Engineer: The target is a YceI family protein from a Xanthomonadales bacterium, possibly one domain of it.
Target sequence: MGNRHWQILAGSVLALALTGTATAADHRVSEEDSTLAFSGKVDGEAFDGQFHRFYGQIRFDADDLAKTHFAIDIETGSVDTDSSERDEALATPEWFNSALFPAARFEAEGARVDGDGYRSDGQLTIRGRPRPVSLHYALSEDGSRLRGSARLNRIDWGLGGDDWADDEMVAHAVEVRVDVQLR
The binder is a 65-residue minibinder, three strands followed by a long helix.
Starting binder sequence: MFISIEFENKGLKFIFFINIDDGTEFYYIENDGDYTDEELEEIAEEMEEEFEEYKEEELEELEEQ

Predicted structure:
Amino acid sequence: MGNRHWQILAGSVLALALTGTATAADHRVSEEDSTLAFSGKVDGEAFDGQFHRFYGQIRFDADDLAKTHFAIDIETGSVDTDSSERDEALATPEWFNSALFPAARFEAEGARVDGDGYRSDGQLTIRGRPRPVSLHYALSEDGSRLRGSARLNRIDWGLGGDDWADDEMVAHAVEVRVDVQLR
Amino acid sequence: MFISIEFENKGLKFIFFINIDDGTEFYYIENDGDYTDEELEEIAEEMEEEFEEYKEEELEELEEQ
């Protein structure tokens, strides 16, 4: 009775119970009950945006931070800044170029303690260009949610092209915020 | 649920994604600085064709199992 491995799993369950700590698990993440948001500035006024479609996996290992892992893919065409004109501009070649680069991707290996939370140094690829990005984050008390932030300089990816290269109209700084359900 | 398949071609890393629940497909491309966007467009079109052929072959293998 292989599927009733409760007796074998009693040995395995005893091993899980005897570890006495939460074991690391690969968590699936997606837009369901989760947000991937950002803020920028246009003409000195802040605006917010989010991506409605993103997917991936997070492993967080509190007992061995070196085993922590992020792999998140973001559909760039799912951007929503509550302005159809801005959203259309963001998809163009000067910005995300979503026709050619439909996915952005964040990858990171390892974590370290950073204040009351953690930091993972990784790589964010936008427009096919990988650039270093640090994610600062914490988990909820029950470990079911991860909340984090990153600060980006959009010019590192060429976002805005030549026409928007200076920061007079569109600021270089972009604040990213994530609040994800770990499944 | 996504299936992802990684390819390397012409020094570029591609990952193709299929959402098996709704059939949505998209890809990720990483350009280590060697190609212009115009060159990448041509390569990406070729890779999309290769990916379609790969999917048909994989589906046939799964049906035979």
Where does it sit?

Analyst: Everything here, poses and outcomes alike, is computed; no assay stands behind it. In the model, the binder covers the target's N-terminal stretch, from Arg4 to Ala17, and neighbouring strands and loops. The site mixes greasy surface (Trp6, Leu100, Phe101, Ala103) with charge (Arg53, Glu75, Arg105, Glu107, Arg127). Binder strand 3, residues 26 to 31, lies at the centre: Phe26 meets the target's Tyr55, Glu75 and Ala103, and Ile29 meets Phe101. On the helix, binder Asp37 pairs with the target's Arg127.

Engineer: The starting design is the first baseline. The first candidate is E6T+E8Y, on strand 1. Neither glutamate has a steady target contact. What happens?

Analyst: The pair is predicted to be tolerated, with no real difference, so the baseline stays. Thr6 still touches nothing steadily, and Tyr8 only grazes the target's Gln7. The pose shifts, bringing binder Met1 against Gly20. Swapping side chains that do little at the interface probably costs little.

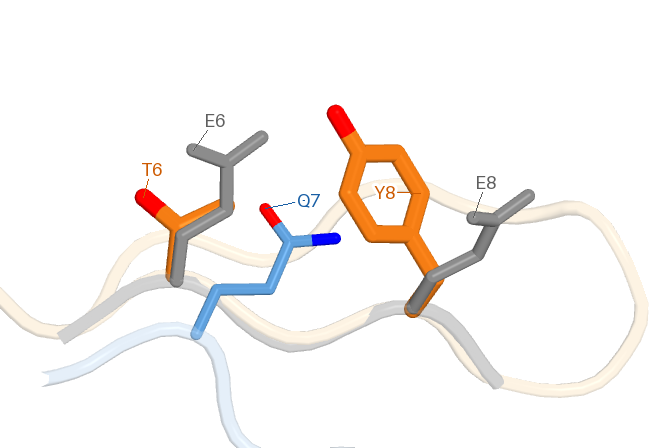
Close-up of E6T+E8Y with the target's Gln7 in blue, the old side chains in gray and the new ones in orange. Each close-up shows one of several predicted models, with close polar atoms joined by dashes; the discussion ignores those that don't recur across predictions.

Engineer: Next is I29D+E30D, in strand 3. Ile29 packs against the target's Phe101; Glu30 rests on Pro130, with the like-charged Glu107 nearby.

Analyst: Predicted affinity decreases sharply, and the baseline stays. The model no longer settles on a reliable complex, so there are no new contacts to read. An acid at 29 is probably a poor partner for an aromatic ring, though the two changes are not separated.

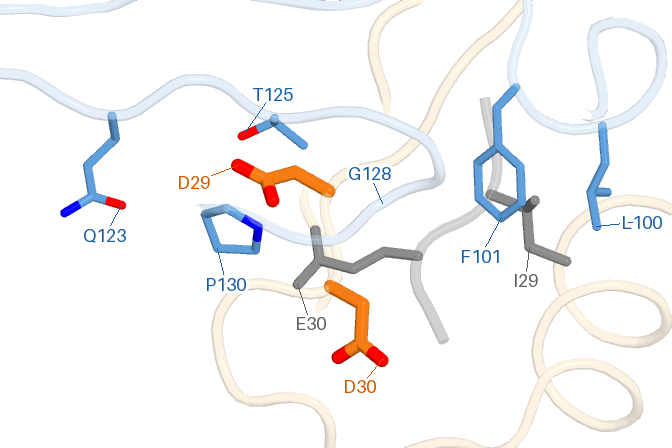
Close-up of I29D+E30D with the target's Leu100, Phe101, Gln123, Thr125, Gly128 and Pro130.

Engineer: Now M1K+I29L. Met1 only grazes the target's Arg28, and Ile29 is on Phe101 as before.

Analyst: This candidate comes out ahead in the prediction and becomes the baseline. Leu29 keeps the contact with Phe101, and Lys1 lies against the target's Thr19. The pose shifts: Ile15 loses its packing on Arg105, and Glu30 is no longer close to Glu107. Easing that repulsion may help, but the credit can't be divided between the two changes.

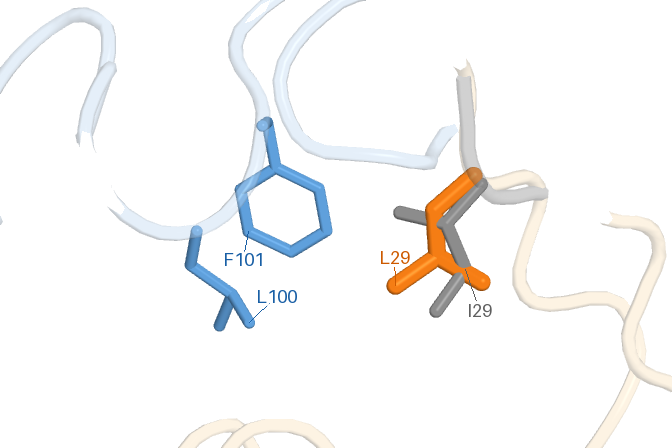
Close-up of I29L with the target's Leu100 and Phe101.

Engineer: On that baseline, S4P. Ser4, in strand 1, lightly touches the target's Val13 and Leu18.

Analyst: It is predicted to be strongly damaging, so it is dropped. No dependable pose remains. Proline can't donate a backbone hydrogen bond and often disturbs a strand, which may be the trouble here.

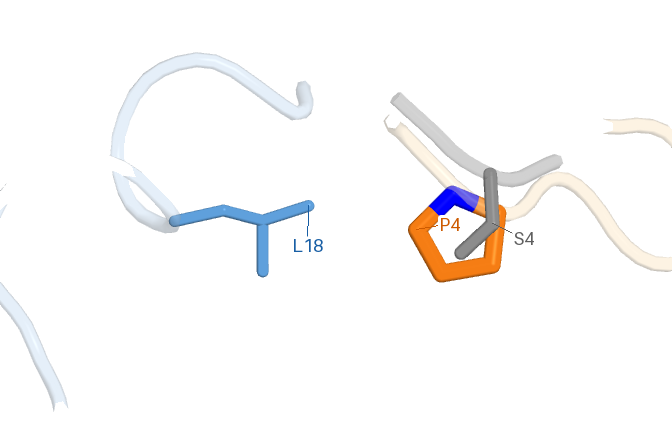
Close-up of S4P with the target's Leu18.

Engineer: F2Y+E8D, also on strand 1. Phe2 packs against the target's Tyr55, while Glu8 brushes Leu9.

Analyst: The candidate comes out behind in the prediction, and the baseline stands. Tyr2 still packs on Tyr55, but Asp8 has no steady contact, and the pose shifts. Losing one light touch hardly explains the drop, so the cause stays open.

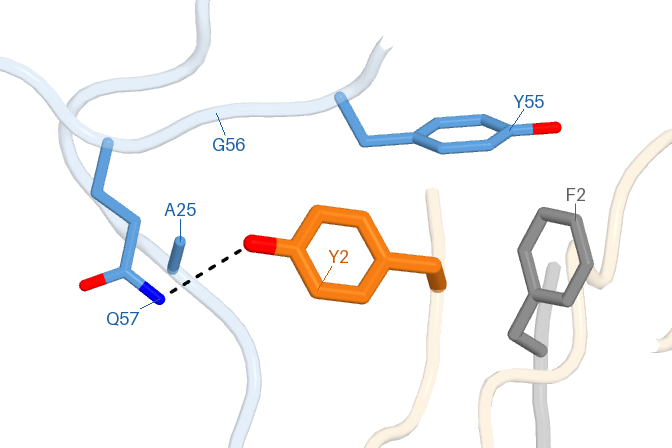
Close-up of F2Y with the target's Ala25, Tyr55, Gly56 and Gln57.

Engineer: Y27W+E50R joins strand 3 and the helix. Tyr27 hydrogen-bonds to the backbone of the target's Leu100 and packs on Leu100 and Pro102. Glu50 lies against Trp6.

Analyst: Predicted affinity falls steeply, and neither change is kept. The complex is no longer modelled with confidence. Tryptophan is bulkier than tyrosine and lacks its hydroxyl, so it may not replace Tyr27 well, but the charge reversal at 50 could equally be to blame.

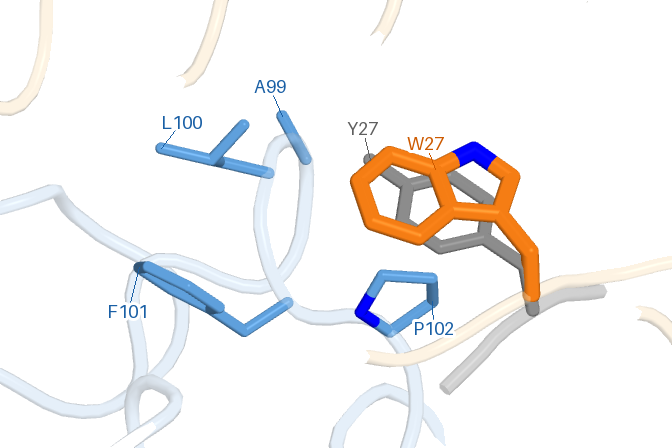
Close-up of Y27W with the target's Ala99, Leu100, Phe101 and Pro102.

Engineer: A single change, D22E, in a loop. Asp22 paired with the target's Arg53 in the starting design but has no steady contact in the current baseline.

Analyst: It is predicted to be tolerated, roughly level with the baseline, which stays. Glu22 does form a salt bridge with Arg53, and the pose shifts. The new pairing brings no predicted gain, perhaps because an exposed charge pair pays for itself in lost contact with water.

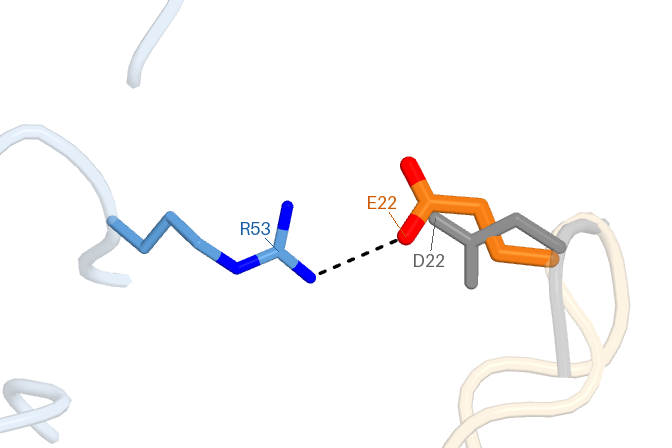
Close-up of D22E with the target's Arg53.

Engineer: Back to position 4 with S4D. Ser4 still makes only its light touches on Val13 and Leu18.

Analyst: This change is predicted to be severely damaging and is not carried forward. Again no trustworthy pose comes out. A charged side chain beside those greasy target residues is a plausible problem.

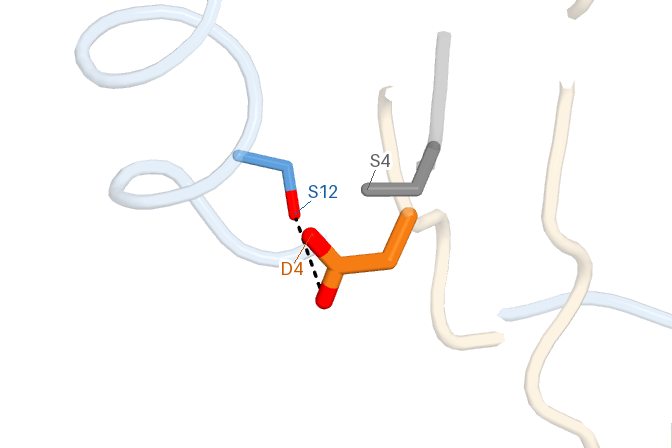
Close-up of S4D with the target's Ser12.

Engineer: F26H+E46G. Phe26 packs on the target's Tyr55, Glu75 and Ala103; Glu46, on the helix, grazes Gly2 and Trp6.

Analyst: It comes out far behind in the prediction, so the baseline holds. His26 still packs on Tyr55 and Glu75 and gains a hydrogen bond to Glu75, but it loses Ala103. Gly46 merely brushes Val13, and binder Met47 lets go of the target's Trp6. Less greasy contact may outweigh the added hydrogen bond, with both changes possibly contributing.

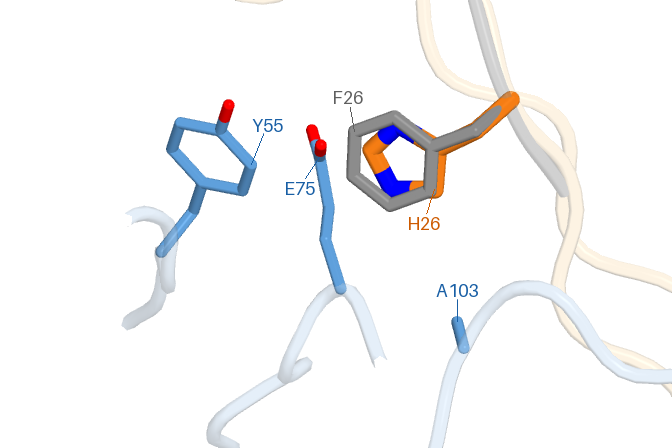
Close-up of F26H with the target's Tyr55, Glu75 and Ala103.

Engineer: I15V+L29M. Ile15, in strand 2, just touches the target's Arg105, and Leu29 packs on Phe101.

Analyst: Predicted affinity decreases, and the baseline stays. Val15 has no steady contact, while Met29 remains on Phe101. Nearby, Tyr27 loses Leu100, Tyr28 loses Ala103 and Glu30 loses Pro130. Strand 3 seems to fit less snugly, though which change loosens it is unclear.

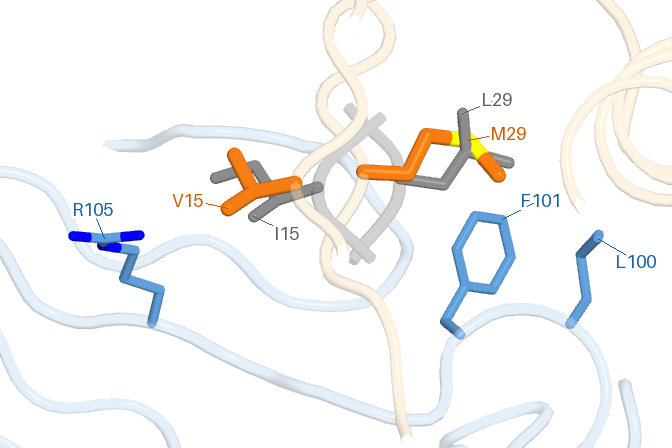
Close-up of I15V+L29M with the target's Leu100, Phe101 and Arg105.

Engineer: L12F+E61N. Leu12, in strand 2, has no steady target contact; Glu61, far along the helix, grazes Leu14.

Analyst: The pair is predicted to be heavily damaging and is discarded. No reliable pose is left to inspect. The old contacts don't account for so large a loss; the bulkier phenylalanine may disturb the binder's own packing.

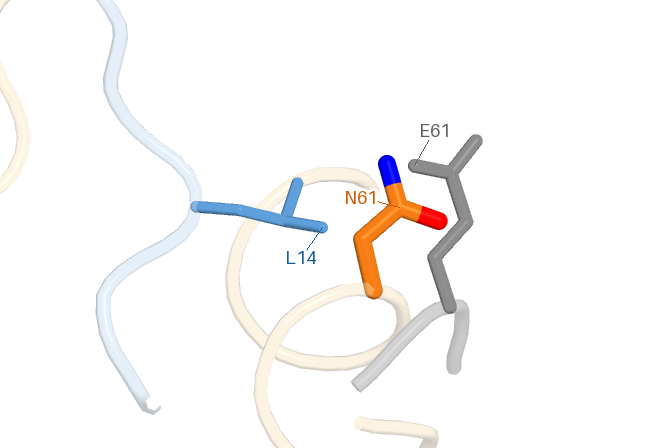
Close-up of E61N with the target's Leu14.

Engineer: E6D+E58N. Glu6 brushes the target's Leu9, and Glu58 brushes Leu14.

Analyst: It falls far behind in the prediction, leaving the baseline in place. Neither new residue holds a steady contact. The pose shifts, and strand 3 suffers: Phe26 loses Glu75, Glu30 loses Pro130, and Asn31 loses its backbone pairing with Gly128. Binder Asp32 gains a salt bridge with the target's Arg129, which evidently doesn't make up for this.

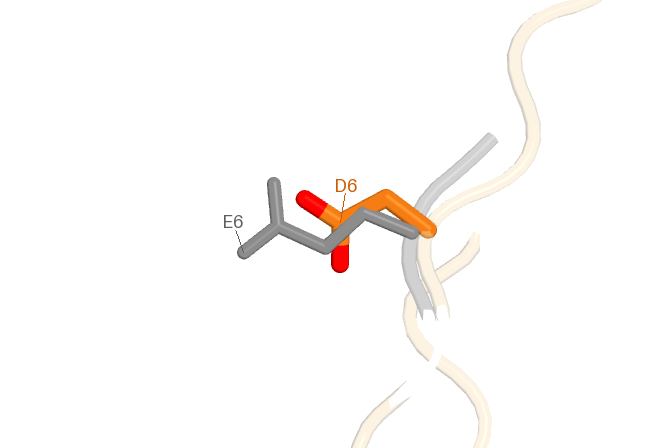
Close-up of E6D, with no target residue close enough to be drawn.

Engineer: E30Q, alone. Glu30 packs on the target's Pro130.

Analyst: The change is predicted to be advantageous and joins the baseline. Gln30 keeps Pro130 and adds Thr125, in a different pose. Glutamine is about the same size as glutamate but uncharged, which probably suits a spot near the target's acidic Glu107.

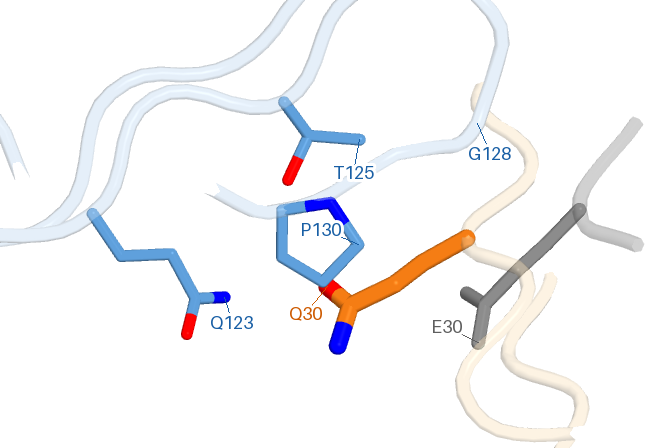
Close-up of E30Q with the target's Gln123, Thr125, Gly128 and Pro130.

Engineer: With Gln30 in place, N31E. Asn31 pairs backbone to backbone with the target's Gly128.

Analyst: Predicted affinity drops drastically, and Asn31 stays. The model loses confidence in the complex. Any residue but proline could in principle offer that backbone pairing, so the contact alone doesn't explain the result; glutamate's added bulk and charge may be what fits badly.

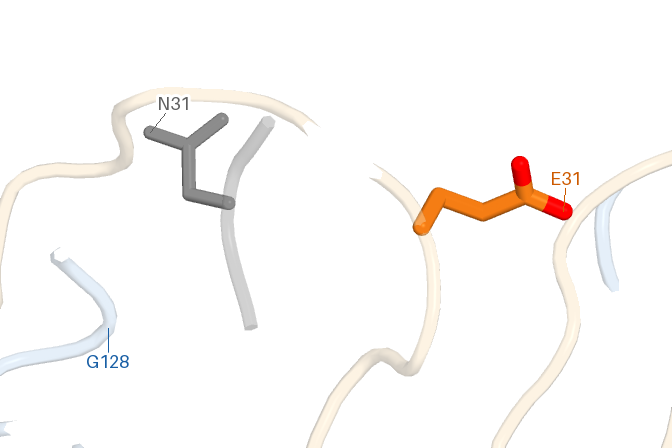
Close-up of N31E with the target's Gly128.

Engineer: S4P+Y28F. Ser4 now grazes the target's Thr23. Tyr28 packs on Ala103, Arg105 and Thr125 and hydrogen-bonds to Thr125.

Analyst: Together they come out ahead in the prediction and enter the baseline. Phe28 gives up the hydrogen bond but keeps all three packing partners and adds Ala104; Pro4 brushes Val13. The pose is different again. A purely greasy ring may suit the alanines better. S4P alone did badly on an earlier baseline, so its effect may depend on its surroundings, and its share here is unknown.

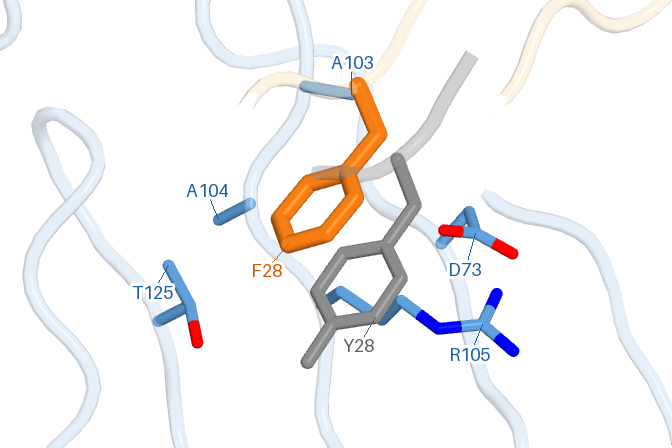
Close-up of Y28F with the target's Asp73, Ala103, Ala104, Arg105 and Thr125.

Engineer: E8Y+K13R. Glu8 pairs with the target's Gln7 through the backbone and packs on Leu9; Lys13 lightly touches Glu107.

Analyst: This is predicted to be neutral, and the baseline is unchanged. Tyr8 only grazes Trp6. Arg13 forms a salt bridge with Glu107 but sits near the like-charged Arg105, so attraction and repulsion may largely cancel.

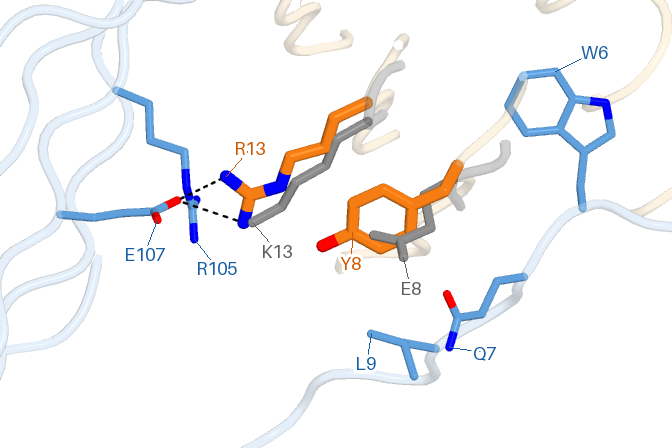
Close-up of E8Y+K13R with the target's Trp6, Gln7, Leu9, Arg105 and Glu107.

Engineer: So which design finishes as the overall best?

Analyst: The baseline carrying M1K+S4P+Y28F+I29L+E30Q, predicted to be far better than the starting design.
Final binder sequence: KFIPIEFENKGLKFIFFINIDDGTEFYFLQNDGDYTDEELEEIAEEMEEEFEEYKEEELEELEEQ

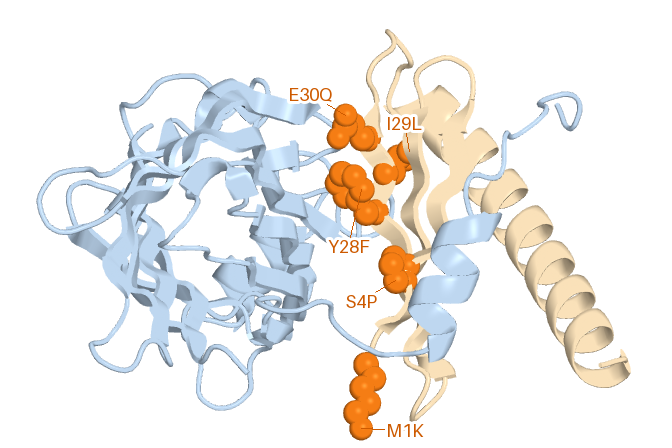
The whole final complex, with the target in pale blue, the binder in pale orange and the side chains that differ from the start as orange spheres.

Engineer: What does this target want from a binder?

Analyst: The predictions favor a well-fitted strand 3 above all. Position 26 wants a greasy aromatic against Tyr55 and Ala103. Position 27 holds a tyrosine that reaches the backbone of Leu100 and packs on Pro102. Phenylalanine looks good at 28, over Ala103 and Ala104, and leucine at 29, against Phe101, though both arrived alongside other changes. The clearest lesson is at 30, where uncharged glutamine wins on its own. Asn31 is best left alone, since glutamate there is strongly disfavored.

On the helix, Asp37 pairs with Arg127, Leu40 covers Leu100 and Phe101, and Ile43 and Met47 pack on Trp6. Those four are never varied, so their value is inferred from contacts only.

As for what to avoid, an acid against Phe101 looks risky, though it was tried only with a second change, and aspartate at 4 fares badly alone. Proline at 4 depends on context. Extra salt bridges are no shortcut: the one gained at 22 brings no predicted benefit, nor does the one at 13, tried together with E8Y. Fitted, mostly greasy contact seems to matter more here than added charge.